The binder covers a patch of acylphosphatase made of one side of a helix and the strand and loop near the end of the chain. The patch mixes hydrophobic side chains, exposed backbone and a few charges. The binder is a nanobody, numbered sequentially rather than by an antibody scheme. Every structure and binding outcome here comes from computational prediction, not from measurement.

The target sequence is: MGRRNCPPGFHGRTRHLRRKKGDASATIFGLVSETRLAKRYFVSGTVQGVGYRFFTQRAAEKLGIGGFVRNLWDGRVEVLAIGTPEQHKELRRLLERGPIGSDVTVVLEEPAAVEAQYEGGFVIHPSA

The starting nanobody is: EVQLVESGGGLVQAGGSLRLSCVASGITVETDYLAWYRQPPGNERDWVATIFRERIFYADSVKGRFTVSRDNAKNTLYLQMNSLEPEDTATYYCWDANSDIWGQGTLVTVSS

Backbone model:
């Protein structure tokens, strides 16, 4: 009997559909007007061997961001993140800070294609 | 030295079951970030499942059919594979994130 690891519904927070003035109806949580988008981040600096991948995984999990993080053989850390613009904004701030012991010099951001396999969770991948 | 040794692969009919083992040394299975990957013939390695302490994650393609578990006394990670399909045919690897070490892999062949 396995444990649930990454509930599919974590990204289920929805914006209340607005009505005209005076609407006091129960909140409708099923409507999401915000598009989730994929971005790829490349992080340079003292970012390997300092717990950066685990820091990133925990940050993404708390934010509800899907995707992965991995070390690159060129010394950078790569992040694929799937989330709303607001989630990406907060993730970028965290990536720029990094964990204690890191020294982040550059965070490059690129658009990326959404990959369905990562919409439900955020994992650490092997180095590439 | 970190070592990961997979076993338990073999030939099985579609609909069948197998349990894979990954015996570890040099790391602690109870606390490390560990994962199963698989490499279908002629394809890249695909993520299957991850375990870290009390958190377990599954790829959508295996959710409900595969179960990760561990035996901390034997320092061993398991993958119970049920309702196997021909598409599950692959070499299965365990991987430790902290050391970035792979096992040698164990071949699973699912025949129709």

At the outset, binder Y33 in CDR1 and W95 in CDR3 join framework residues Y37, W47 and W102 around the target stretch from V123 to P126. Binder A97 forms a backbone hydrogen bond with target R53, while CDR2 lies near target N5 and E61. Each step edits the incumbent, the best design so far.

What does D100F do in CDR3? The predicted effect is strongly negative. Binder D100 hydrogen-bonds to target S127, and with phenylalanine in its place the nanobody cannot be placed reliably on the target. The ring has no polar group to make that bond, which suggests that this site prefers a polar side chain.

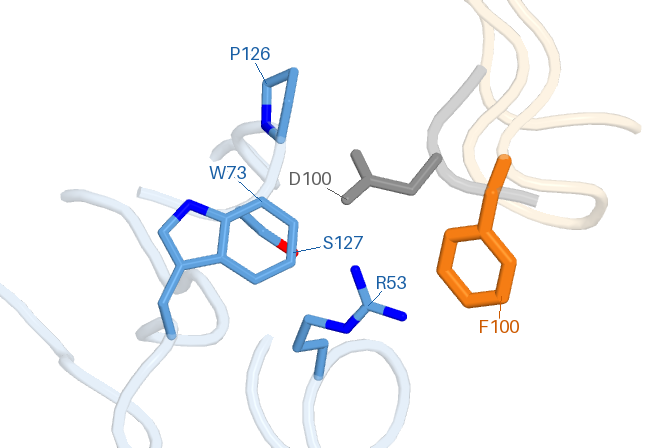
D100F is shown with target R53, W73, P126 and S127, with the old side chain gray, the new one orange and target residues blue. Throughout, dashed lines are the polar contacts of just the one model drawn; a bond that most other predictions lack is treated as absent in the text.

How does I56F+F57W fare in CDR2? Predicted binding is about the same. The binder repositions, and its residue 56 loses a backbone hydrogen bond to target N5. Binder W57 rests against target V123, whereas F57 only grazes target N5, Q57 and E61. The loss and gain may offset each other, and the starting design remains the incumbent.

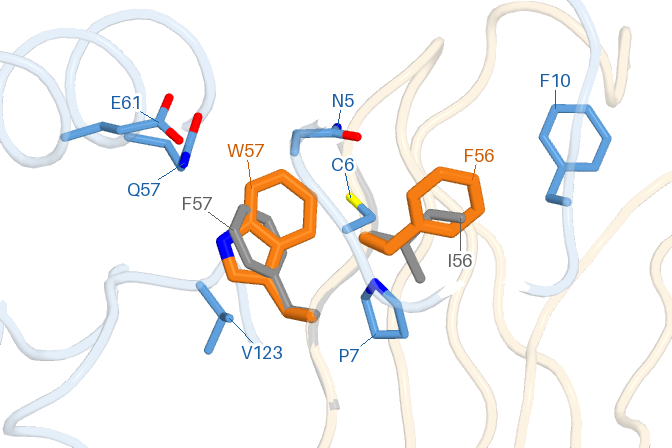
I56F+F57W is shown with target N5, Q57, E61 and V123, with the old binder laid onto the new pose.

What happens with R55H, also in CDR2? Predicted binding is much weaker. Binder R55 forms a salt bridge with target E61, although it also sits near the like charge of target R58. Histidine is shorter and mostly neutral, and the variant has no dependable pose. The lost charge and the new ring are both possible causes.

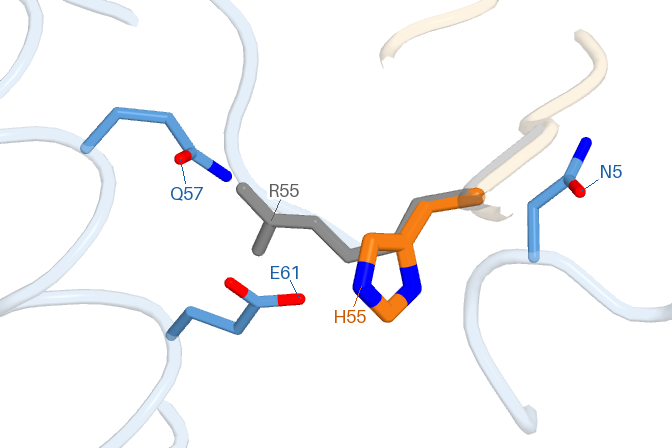
R55H is shown on the earlier design's pose, with target N5, Q57 and E61.

What is the effect of T31E+D32S in CDR1? The pair is expected to help. Neither position holds a lasting contact with the target before or after, but the nanobody settles differently and its F57 now meets target V123. Moving the negative charge one place along may alter the loop, though the contacts give no direct explanation and neither edit is tested alone. Both enter the new incumbent.

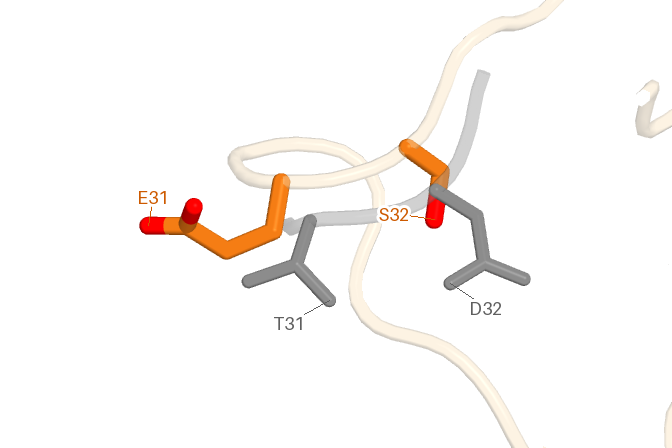
T31E+D32S is shown with no target residue close enough to draw.

How does F52V in CDR2 compare? It ranks worse, and the incumbent keeps F52. Neither the ring nor the smaller valine makes a consistent target contact, yet the binder moves. The contacts do not account for the loss; perhaps the phenylalanine supports the shape of its own loop.

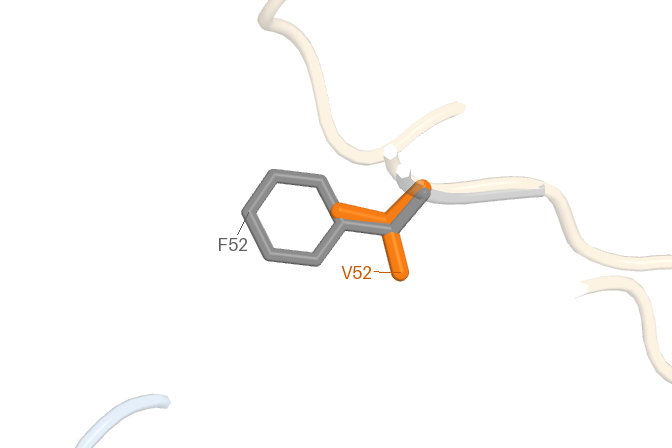
F52V is shown with the old binder laid onto the new pose and no target residue within drawing range.

What follows from W95R in CDR3? It is expected to hurt badly. Binder W95 lies against three consecutive target residues, I124, H125 and P126, and the arginine variant yields no trustworthy pose. A broad, flat ring probably covers this stretch in a way that a flexible, charged side chain cannot. The edit is dropped.

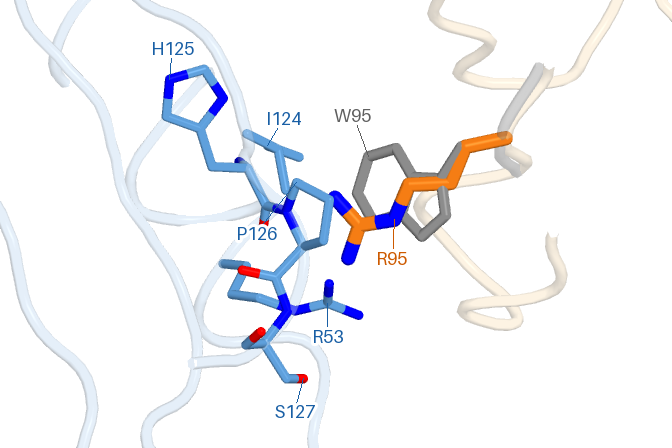
W95R is shown on the earlier design's pose, with target R53, I124, H125 and P126.

What about Y33F+W95L, spanning CDR1 and CDR3? The design ranks far worse, and its placement on the target is uncertain. In the incumbent, binder Y33 contacts target F54 and I124 and hydrogen-bonds to the I124 backbone. Phenylalanine lacks the tyrosine hydroxyl, while leucine offers less surface than tryptophan to target I124 through P126. Either change could be responsible, and neither is kept.

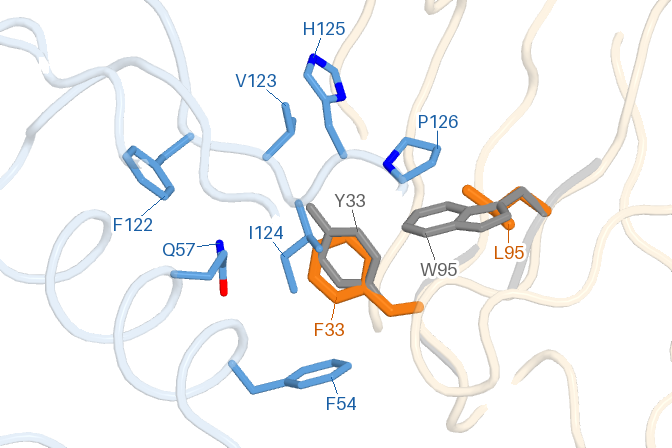
Y33F+W95L is shown on the earlier design's pose, with target F54, I124, H125 and P126.

Where does Y33F+F57R lead? Predicted binding is far weaker, with no reliable pose to inspect. Binder position 33 again loses its hydroxyl, and a charged arginine replaces the ring that lies against target G121 and V123. Two poor results containing Y33F cast suspicion on that edit, but each includes a second change that could explain the loss.

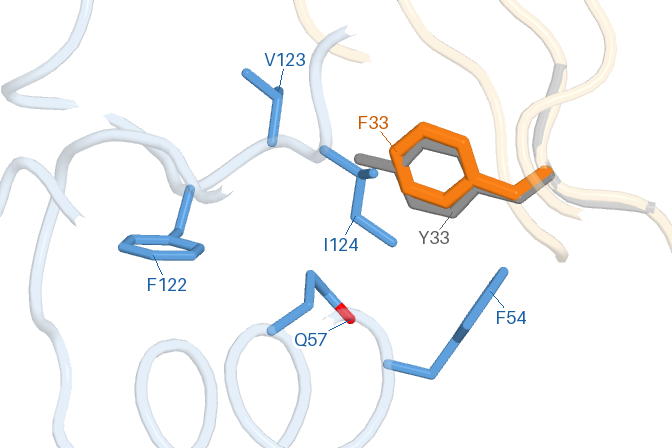
Y33F is shown on the earlier design's pose, with target F54, Q57, V123 and I124.

How does R55Q+D100F turn out? The predicted effect is heavily negative, and no convincing pose emerges. Glutamine cannot make the salt bridge from binder position 55 to target E61, and phenylalanine cannot make the hydrogen bond from position 100 to target S127. Since D100F alone is very damaging in the starting design, this step says little about R55Q. The incumbent stands.

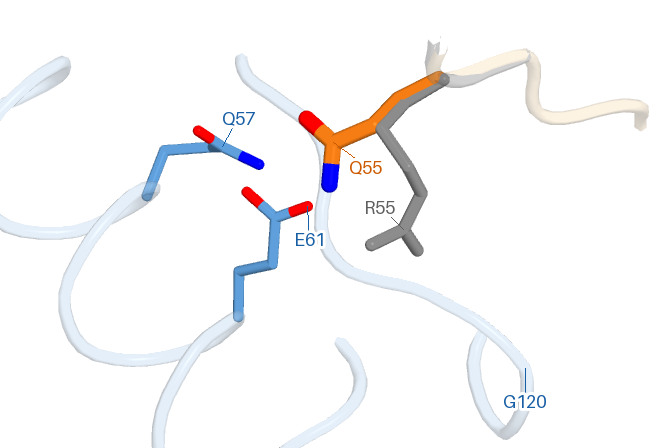
R55Q is shown on the earlier design's pose, with target Q57, E61 and G120.

What does D100E bring? Predicted binding is stronger. In an adjusted pose, binder E100 keeps the hydrogen bond to target S127, adds another to that residue's backbone and forms a salt bridge with target R53. Glutamate has the same charge as aspartate with one more methylene, and the extra reach probably lets it serve both partners. D100E joins T31E+D32S in the incumbent.

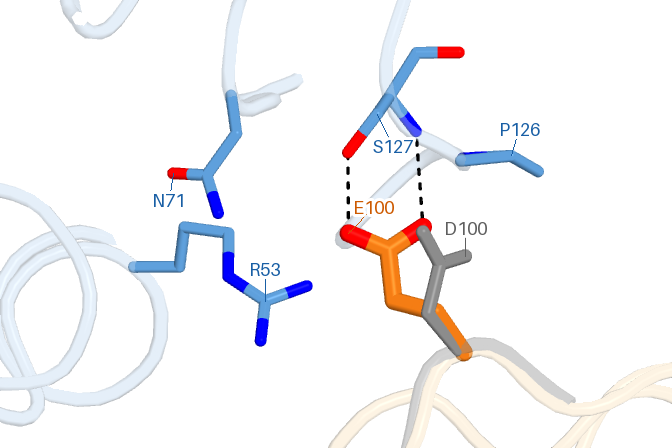
D100E is shown with target R53, P126 and S127, with the old binder laid onto the new pose.

How does F57L play out in CDR2? The predicted effect is positive. Binder F57 leans on target V123, whereas L57 settles against target G121 as the nanobody reorients. Glycine leaves its backbone exposed, and a compact hydrophobic side chain may fit there more comfortably than a rigid ring. F57L is carried forward.

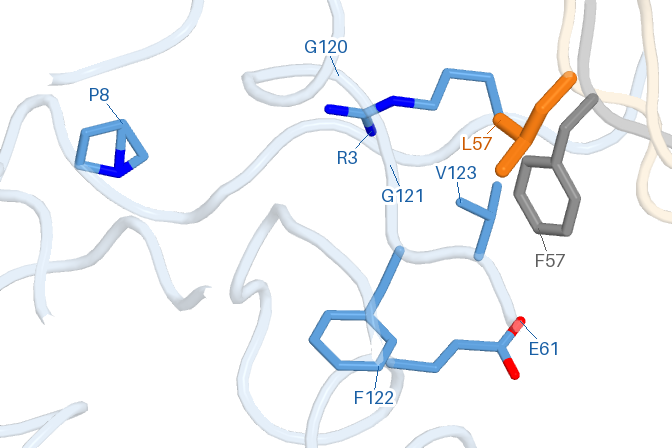
F57L is shown with target E61, G120, G121 and V123.

What comes of Y33W+L57Y? The pair is expected to hurt. Binder W33 keeps the contacts with target F54, Q57 and I124 and adds V123, but loses the hydrogen bond to the I124 backbone. Binder Y57 touches target G121 and V123 and hydrogen-bonds to E61, while binder W47 gains target Y118. The lost backbone bond may outweigh these additions, although the two edits cannot be separated. Neither is adopted.

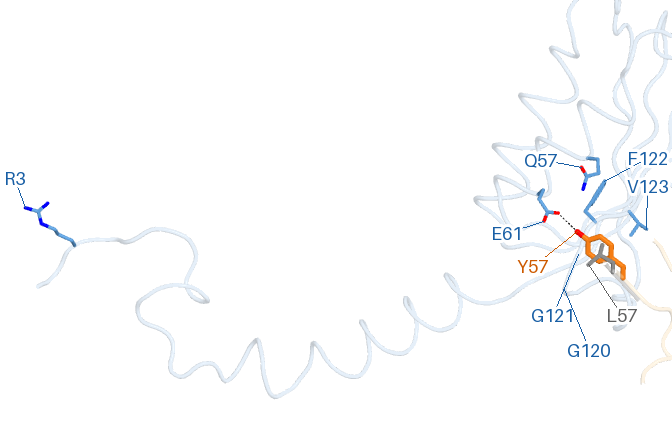
L57Y is shown with target Q57, E61, G121 and V123.

What does W95L+N98Y do within CDR3? It ranks much worse. Binder L95 retains target P126 but loses I124 and H125. Binder Y98 presses against target F54, which N98 only brushes, and in the altered pose binder W47 reaches target Q117 and Y118 while binder E100 meets target P126. These gains evidently do not compensate. Poorer coverage of the strand is a plausible cause, consistent with the other replacements of W95, though N98Y may contribute.

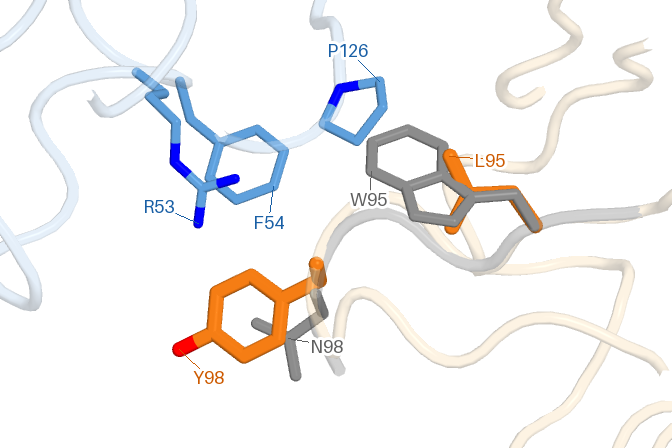
W95L+N98Y is shown with target R53, F54 and P126, with the old binder laid onto the new pose.

How does A59S in CDR2 fare? The predicted effect is neutral. The binder sits somewhat differently, but neither alanine nor serine keeps hold of the target. The added hydroxyl appears to find no partner across the interface, and the incumbent retains A59.

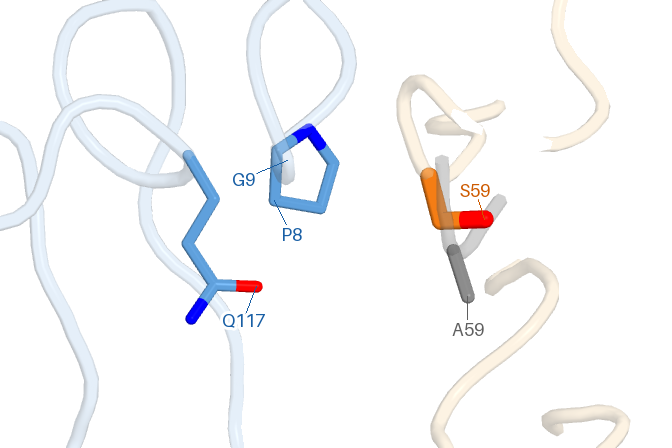
A59S is shown with target P8, G9 and Q117.

What happens with R55G? Predicted binding is essentially unchanged. Glycine gives up the salt bridge to target E61 and makes no lasting contact of its own, so that bridge appears dispensable in this incumbent. Charge loss alone is therefore a poor explanation for R55H. The histidine ring or the earlier design's different pose may matter, but the contacts leave this unresolved. R55 stays.

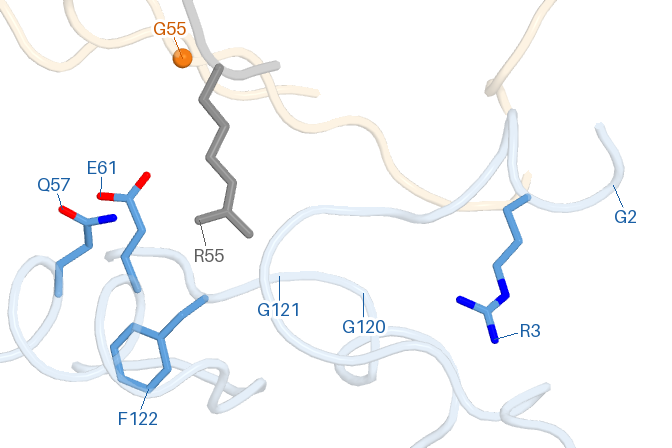
R55G is shown with target R3, Q57, E61 and G121.

What is the result of I56L? It ranks about level with the incumbent and is not adopted. By now binder I56 only skims target M1, and leucine has no persistent contact in the repositioned complex. Exchanging similar hydrophobic side chains at the rim seems to matter little.

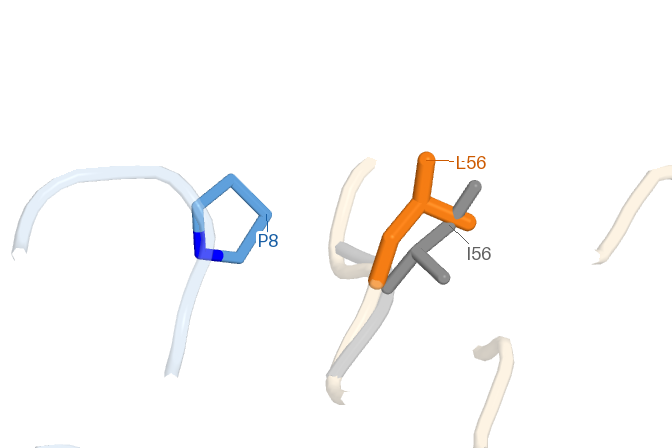
I56L is shown with target P8, with the old binder laid onto the new pose.

And what of I56W at the same position? It is expected neither to help nor to hurt. As the pose changes, the large ring reaches target N5, C6 and P7. This segment near the start of the target chain may be too flexible to reward the added contact. The incumbent keeps isoleucine.

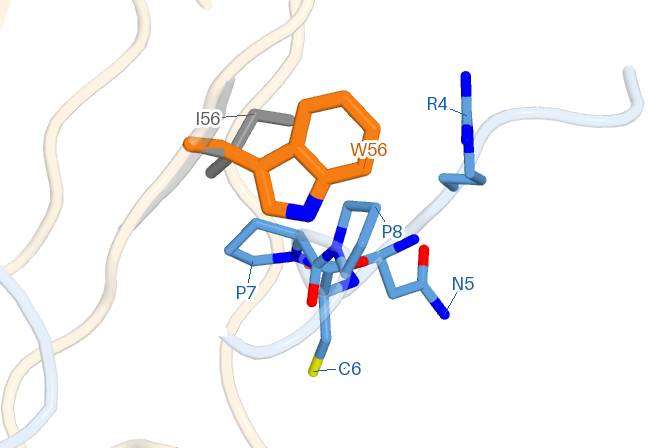
I56W is shown with target N5, C6 and P7, with the old binder laid onto the new pose.

How does R55K+N98G compare? Predicted binding stays much the same. Binder K55 preserves the positive charge and the salt bridge with target E61. Binder G98, like the asparagine it replaces, makes only glancing contact with target R53 and F54. The pair is tolerated but is not carried forward.

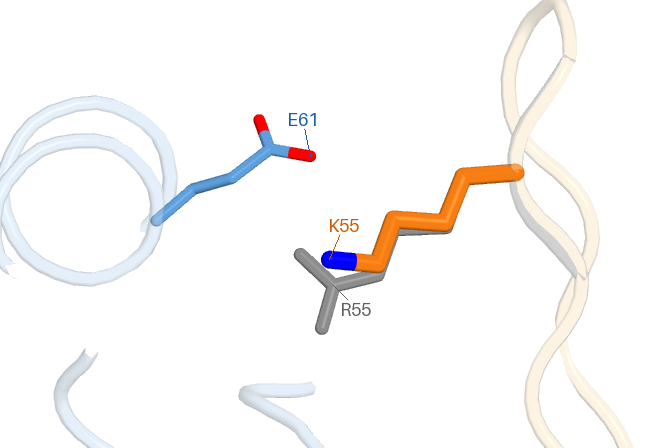
R55K is shown with target E61, with the old binder laid onto the new pose.

The best design overall carries T31E+D32S+F57L+D100E. It ranks far better than the starting nanobody, and its interface is predicted with confidence.

Its sequence is: EVQLVESGGGLVQAGGSLRLSCVASGITVEESYLAWYRQPPGNERDWVATIFRERILYADSVKGRFTVSRDNAKNTLYLQMNSLEPEDTATYYCWDANSEIWGQGTLVTVSS

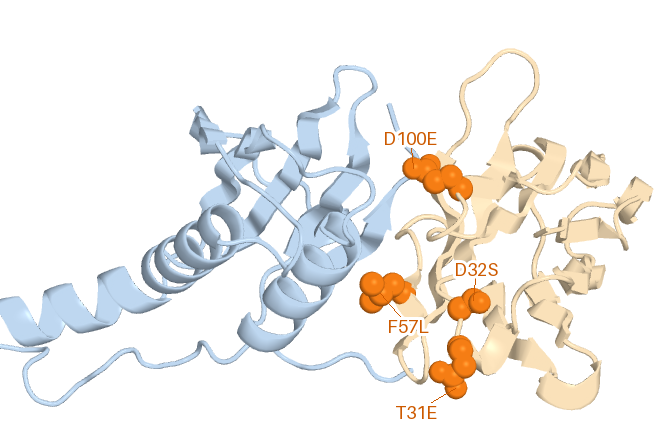
The whole final complex is shown with the target pale blue, the binder pale orange and the side chains that differ from the start as orange spheres.

For this target, the predictions favor aromatic coverage of the stretch from V123 to P126. Binder position 95 appears to need a broad ring such as tryptophan across target I124, H125 and P126. Tyrosine suits binder position 33, where it touches target F54 and Q57 and hydrogen-bonds to the I124 backbone, although no edit there is tested alone. Binder Y37, W47 and W102 complete this surface, and A97 bonds through its backbone to target R53; these four are never varied.

Around that core, the predictions favor glutamate at binder position 100, long enough to link target R53 and S127, and a compact hydrophobic leucine at binder position 57 against target G121. They also favor binder E31 and S32 as a pair, and retaining F52, though none of these holds the target directly. Binder positions 56 and 59 tolerate the edits tried, and the salt bridge from binder position 55 to target E61 looks optional.

The predictions argue against phenylalanine at binder position 100, histidine at 55 and arginine at 95, and more tentatively against shrinking W95 or giving up the Y33 hydrogen bond. Extra contacts at the rim are not enough by themselves to improve predicted binding.